The target, a GTA-gp10 family protein from Rhodobacterales: MANKVRGEISAKFDGKEMKLVLSTNSICDLEEKTGLGIQDFLDRFRDTSKLNMSDTRLMFWALMLEDCEDATIKDAGRLIDQLKGREHSIMTEAVLAAFPDAEGEPGK

The starting design, a 78-residue minibinder: SEEEEEALVESLRAILERMRRRFRIAREEGDKEEIRKIYLEMVGEVLSLAGRPYIKSPRAKKILEEIQEELEEMEELL

Predicted complex (target, then binder):
């Protein structure tokens, strides 16, 4: 309940709580990194016939940026390893927290 | 619009009902590969739908939270 009001999710990374937030800036960074609009990137996850760990890592990289502006793609991979099989449900929770109760559309 | 909200809510409800039905069958059969398939398919649906036209709909949000709870249940079985 409290997380729904603030639109923020957290997970432990290297023993410390890390906020996982999809903000306007993190969406823009993700779009620049991938060359895709955010909706096109999210739609890629519907194709379960492909290995999507690279996309999952990119998503976690973007989610980490608000709390750690210097986070690298490899840092995101280490976070995923530390989530021990919970990465997908944590990712969905974080993205849901960004919509629809946040600032509305990214880039406004 | 109210029409867009209604369509979103119906779509989410249909997704949830389909997921519950498939999950029930897979769990009863002990089919872990099918549970994983349902799980990954559901992850992709949630991410795609989360980016759809944004509306501040408590009804849609509640259904998405129910879907999230089902994902977490499947995850414990994987």
């Amino acid at each position: 309940m409290a997380n729904k009001v603030r639109g923020e999710i957290s997970a432990k990374f290297d023993g410390k709580e890390m906020k996982l937030v999809l903000s306007t800036n993190s969406i823009c960074d993700l779009e620049e990194k991938t060359g895709l609009g955010i909706q096109d990137f999210l739609d890629r996850f519907r194709d379960t016939s492909k290995l999507n760990m690279s996309d999952t890592r990119l998503m976690f990289w973007a989610l980490m940026l608000e709390d750690c502006e210097d986070a690298t793609i490899k840092d995101a991979g280490r976070l995923i390893d530390q989530l021990k099989g919970r990465e997908h449900s944590i990712m969905t929770e974080a993205v849901l927290a960004a919509f629809p109760d946040a600032e509305g559309e990214p880039g406004k | 619009s109210e029409e867009e909200e209604e369509a979103l809510v119906e779509s989410l409800r249909a997704i949830l009902e389909r997921m519950r039905r498939r999950f029930r069958i897979a769990r009863e059969e002990g089919d872990k590969e099918e549970i994983r398939k349902i799980y990954l398919e559901m992850v992709g649906e949630v991410l795609s739908l989360a980016g759809r036209p944004y509306i501040k709909s408590p009804r849609a949000k509640k259904i998405l939270e129910e879907i999230q709870e089902e994902l977490e249940e499947m995850e414990e079985l994987l």

The site is mostly helical. The target offers a hydrophobic patch (L42, F45, M91, V95, L96, F99), with Q39, D43 and R46 on one helix and H88, S89, T92 and E93 on another. The binder meets it with its second and third helices. Every structure and outcome here comes from computation, with nothing measured in a lab.

Each round makes swaps in the binder, starting from the best design so far.

Should K56L, L64F and E75S together weaken binding? Loop residue K56 grazes target A102. On the third helix, L64 rests on target L96, while E75 touches target R86 and hydrogen-bonds to S89. Yes, predicted binding is worse. L56 and F64 both reach target F99, but S75 loses its partners, a possible cost that this combination cannot isolate.

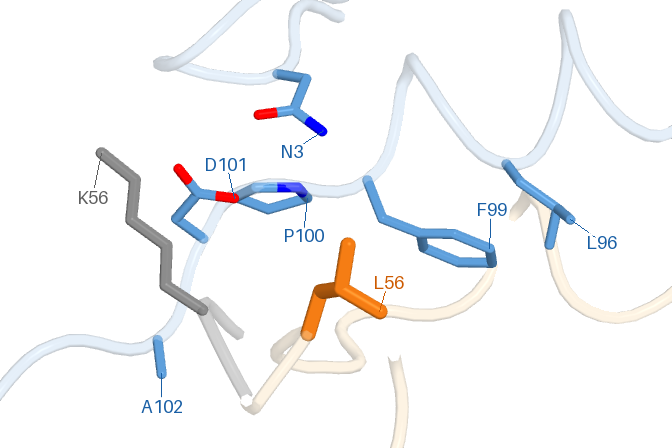
K56L near target F99, P100 and A102, with the old side chain gray (overlaid on the new pose), the new one orange and target residues blue. Dashes in these pictures mark polar contacts in a single prediction; the discussion ignores those that don't recur across predictions.

Where does E75S land alone, replacing just the glutamate that meets target R86 and S89? Below the best design so far, in the prediction. Serine makes no lasting contact, probably because it is too short.

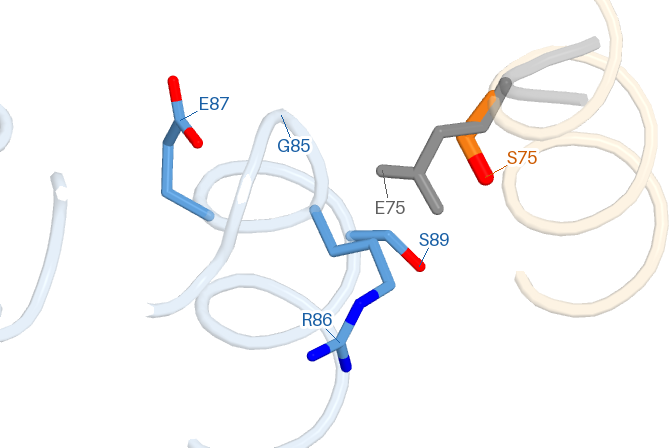
E75S beside target R86 and S89.

Is V43N worth pursuing, where the second helix lies against target H88 and T92? Not for predicted binding, which is about unchanged. Asparagine keeps H88 and hydrogen-bonds to T92, but the pose shifts and binder S48 loses its bond to target D43. The gains and losses may cancel.

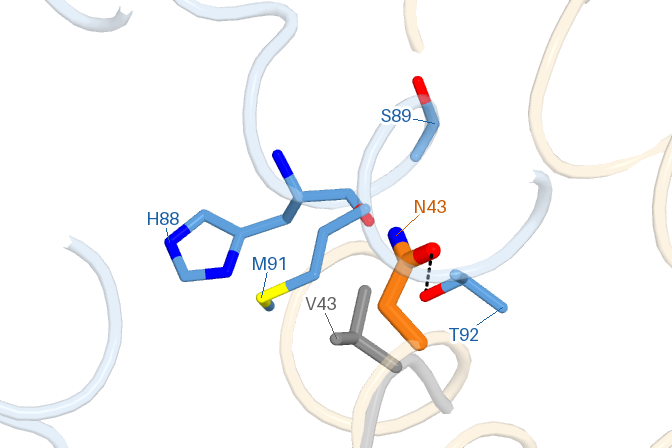
V43N beside target H88 and T92.

Would L47Y, E65Y and E72D be preferred? Second-helix L47 nestles among target L42, F45, M91, T92 and V95. On the third helix, E65 has no regular partner and E72 sits near the like-charged target E93. No, predicted binding is far worse, and the binder cannot be placed reliably. Tyrosine may be too bulky for the leucine's pocket, though any of the swaps could contribute.

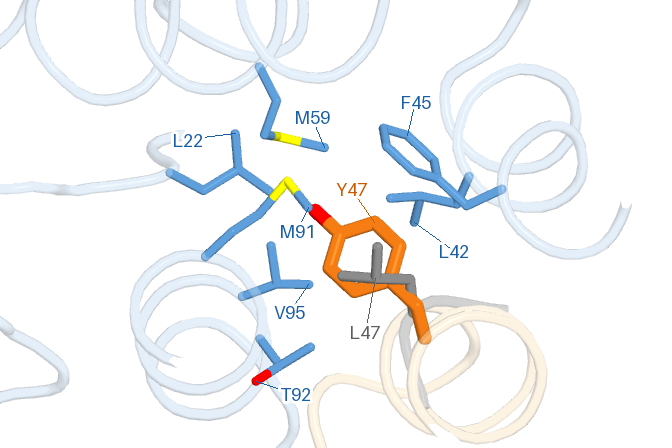
L47Y overlaid on the earlier pose, among target L42, F45, M91, T92 and V95.

Should S57W, at a loop position with no stable target contact, hurt binding? No, it is expected to bind about the same. Even tryptophan's large ring finds no partner here.

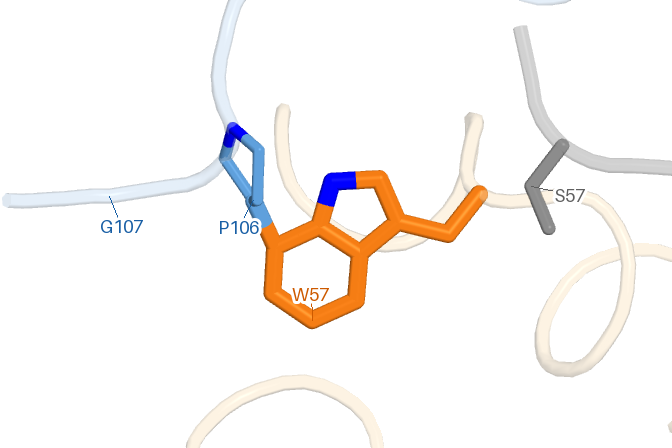
S57W near target P106 and G107.

Where does R52F land, removing a positive loop residue from beside target R46? On par, as modelled. Phenylalanine makes no lasting contact. Binder A50, I55 and K56 pick up target F99, L96 and A97 respectively, but losses, including binder E45's salt bridge to target R46, may offset that.

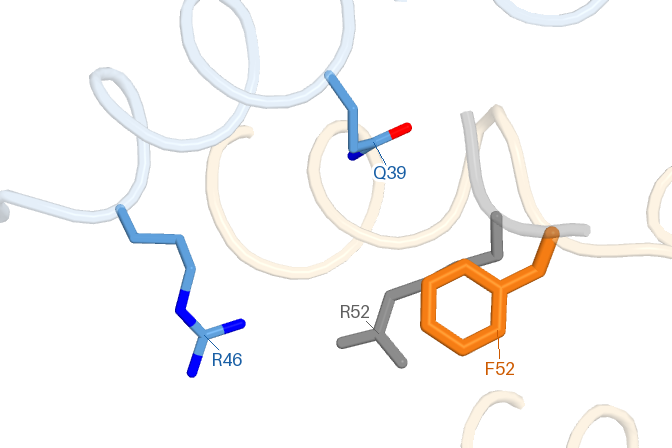
R52F near target Q39 and R46.

Is R52Y, replacing the same arginine near target R46, worth pursuing? Not for binding, which is predicted to stay level. The pose shifts, tyrosine finds no partner, and E45's salt bridge again disappears. Removing this like-charge pairing seems to bring no net benefit.

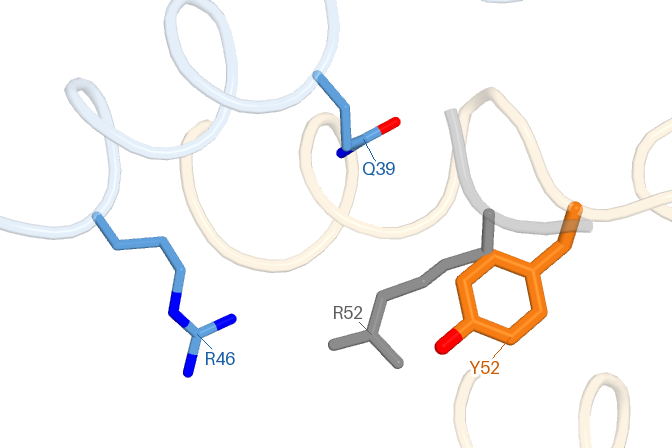
R52Y near target Q39 and R46.

Would E65D, shortening a third-helix acid with no regular partner, be preferred? No, neither version has a predicted edge. Aspartate keeps the charge and also stays out of the interface.

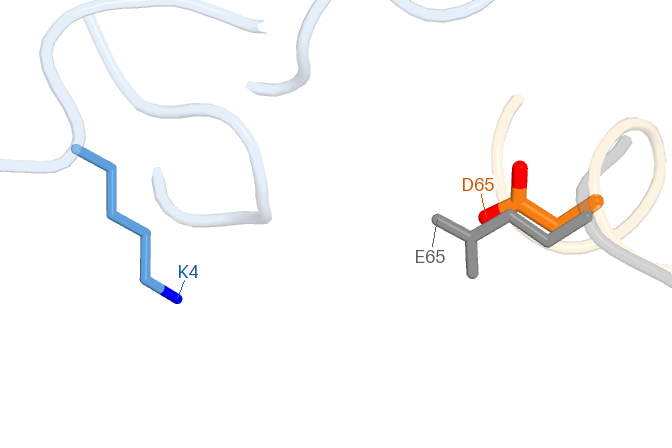
E65D near target K4.

Should G44E, E45D and G51V weaken binding? On the second helix, G44 grazes target F45 and R46, and E45 forms a salt bridge with R46. Loop residue G51 brushes target Q39 and L42. Yes, predicted binding is far worse. Yet E44 reaches target F45, K50 and L51, D45 keeps the bridge, and V51 meets target L42. Binder S48 loses its bond to target D43, but so it did with V43N. The contacts leave this drop unexplained.

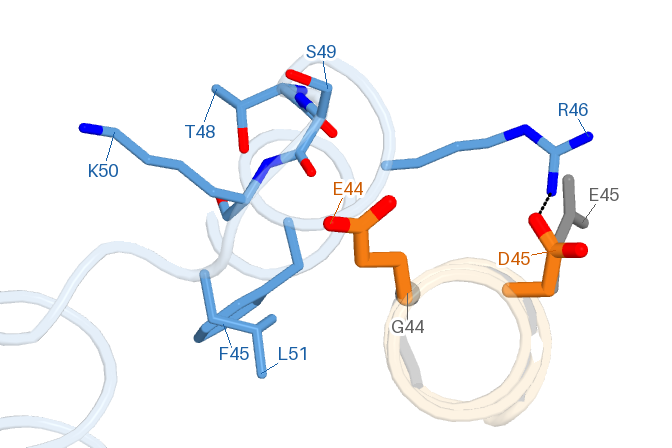
G44E and E45D beside target F45, R46, K50 and L51.

Where do E45Q, L64Y and Q68K land? E45 pairs with target R46, and L64 touches target L96. Third-helix Q68 hydrogen-bonds to target S89 and T92 while lying against E93 and L96. Predicted binding falls below the best design so far. Q45 only brushes R46, Y64 keeps L96, and K68 trades its hydrogen bonds for a salt bridge to E93, close to the positive target K4. The lost polar contacts may outweigh that gain.

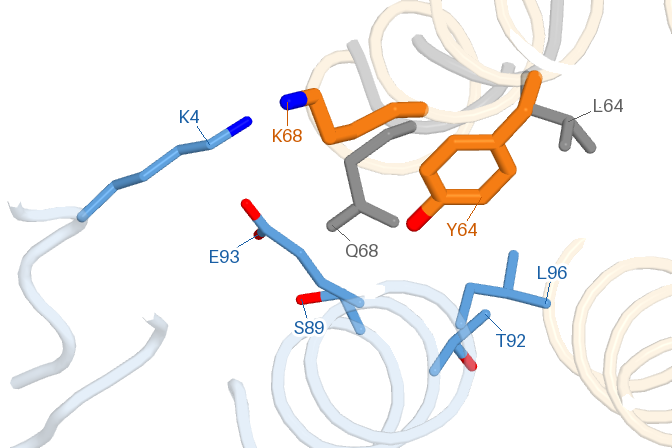
Q68K and L64Y near target K4, T92, E93 and L96.

Is Y54I, at a loop position without a regular target partner, worth pursuing? Not for computed binding, which stays about the same. Isoleucine finds no partner either.

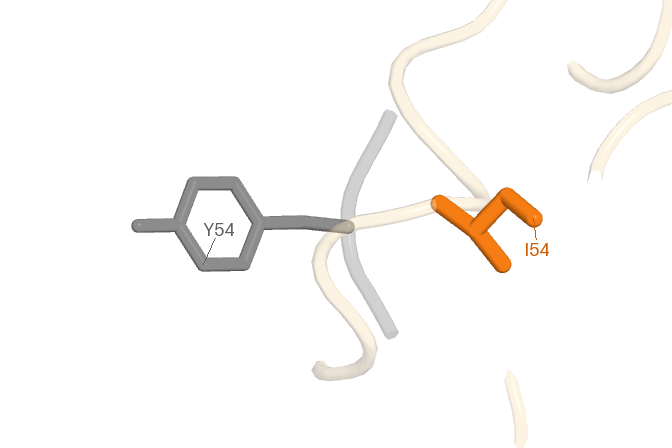
Y54I, with the old binder overlaid on the new pose and no target residue close enough to draw.

Would I55P, Q68R and E75K be preferred? Loop residue I55 has no stable contact, Q68 meets target S89, T92, E93 and L96, and E75 meets target R86 and S89. No, predicted binding is far worse. P55 and K75 have no partners, and R68 sits near target K4 without bridging to E93. As with E75S, losing the glutamate probably contributes.

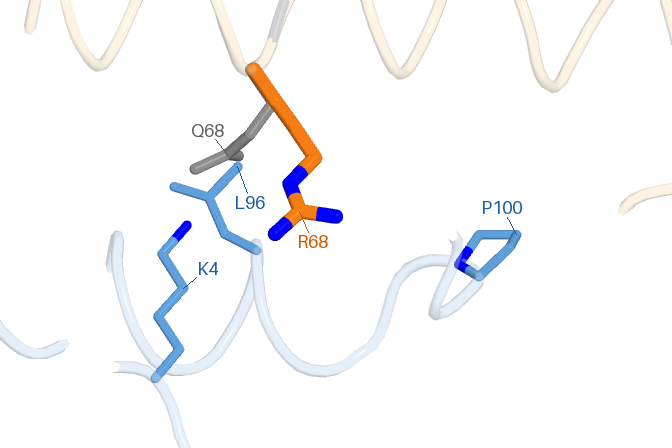
Q68R near target K4, L96 and P100, with the old binder overlaid on the new pose.

Should G51P, replacing the loop glycine that brushes target Q39 and L42, weaken binding? No, it is predicted to bind better, and becomes the best design so far. Proline sits against target L42 and F99, while binder A50, I55 and K56 engage the target and E45's salt bridge goes. R52F brought those same neighboring changes without a gain, so the likely advantage is proline itself. Its ring covers hydrophobic surface and may stiffen the loop.

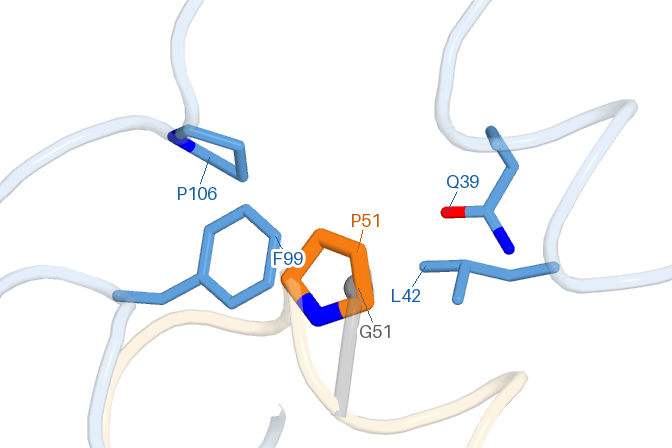
G51P beside target Q39, L42 and F99.

Where do L47V, R52F and L71M land, with P51 in place? L47 touches target L42, F45, T92 and V95, R52 has no partner, and third-helix L71 now rests on target T92. Predicted binding is below the best design so far. V47 no longer reaches L42, F52 only grazes target Q39, and M71 moves to target S89. R52F was neutral earlier, so an underfilled pocket at 47 is plausible, though unproven.

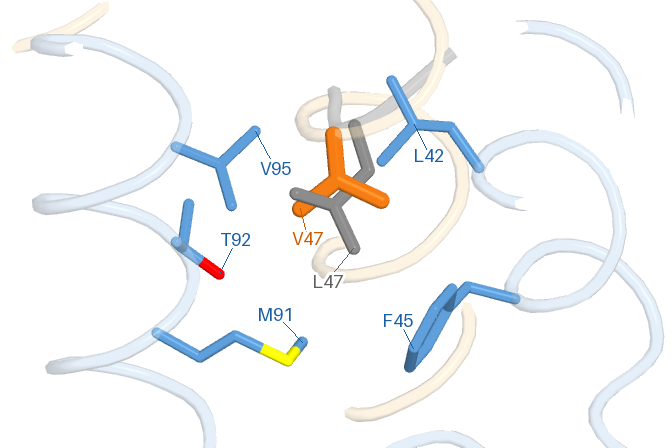
L47V among target L42, F45, M91, T92 and V95.

Are E45Q, Q68R and E72R worth pursuing? E45 now only grazes target R46, Q68 hydrogen-bonds to target S89 and touches E93, and E72 brushes S89. Yes, predicted binding improves, and all three swaps carry forward. R68 forms a salt bridge with E93 despite nearby target K4, Q45 still grazes R46, and R72 has no regular partner. Removing acids may suit the area around E93, and Q45 has no bridge left to lose. Positive residues at 68 also appeared in losing combinations, once with the same bridge, so no single swap earns the credit.

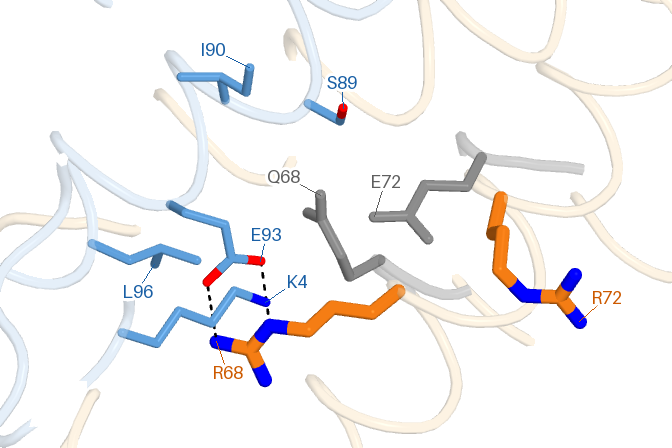
Q68R and E72R near target K4, S89 and E93.

Would A7E, on the first helix and out of contact with the target, be preferred? No, the two are expected to bind alike. The added charge stays clear of the interface.

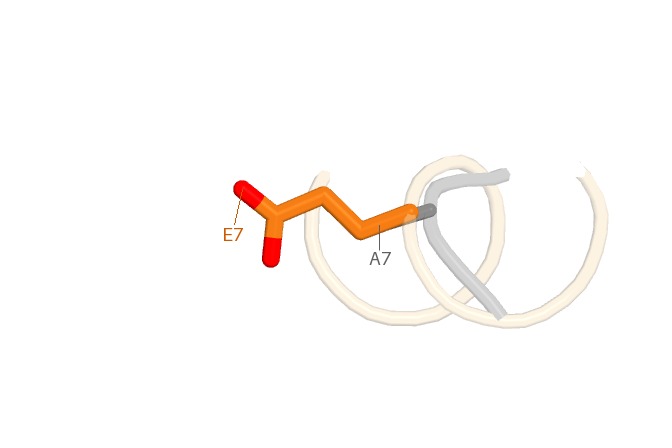
A7E, with no target residue close enough to draw.

Should L71F, replacing a leucine that now lacks a stable contact, hurt binding? No, predicted binding is about the same. The ring only skims target T92, probably too lightly to matter.

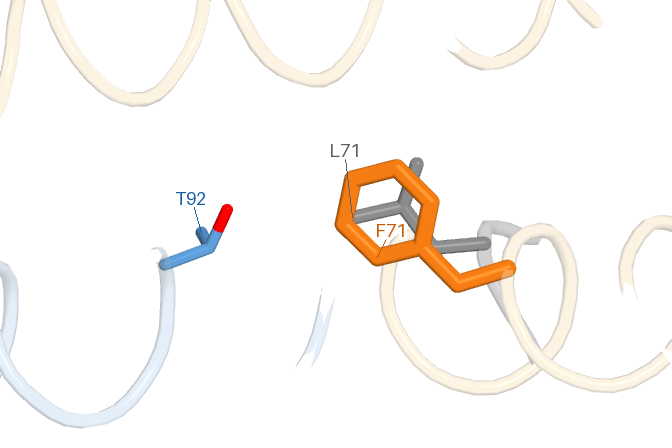
L71F beside target T92.

The best design overall carries E45Q, G51P, Q68R and E72R. It is predicted to bind far better than the start, with a confidently modelled interface.

Its sequence: SEEEEEALVESLRAILERMRRRFRIAREEGDKEEIRKIYLEMVGQVLSLAPRPYIKSPRAKKILEEIREELREMEELL

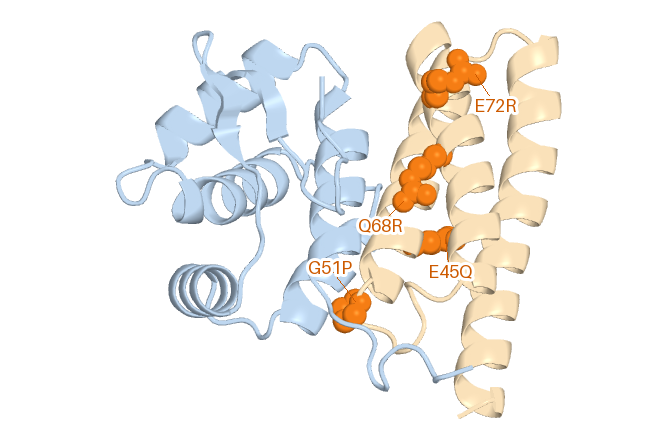
The final complex, with the target pale blue, the binder pale orange and side chains that differ from the start as orange spheres.

What does this target want? The predictions favor compact hydrophobic side chains over its central patch: binder L47 against target L42, F45 and V95, proline at 51 against L42 and F99, and V46, A50, I55 and L64 around target L96. Binder Y39, L40 and V43 cover target H88, while S48 and K56 hydrogen-bond to target D43 and the A97 and F99 backbone, respectively.

On the third helix, they favor keeping glutamate at 75 for target S89. Arginine at 68 suits target E93, with support only alongside P51, Q45 and R72. Avoid serine at 75, and be wary of lysine there, resizing L47, or combining G44E, E45D and G51V, though those were tested only in groups. The single swaps tried at 7, 43, 52, 54, 57, 65 and 71 offer little predicted gain.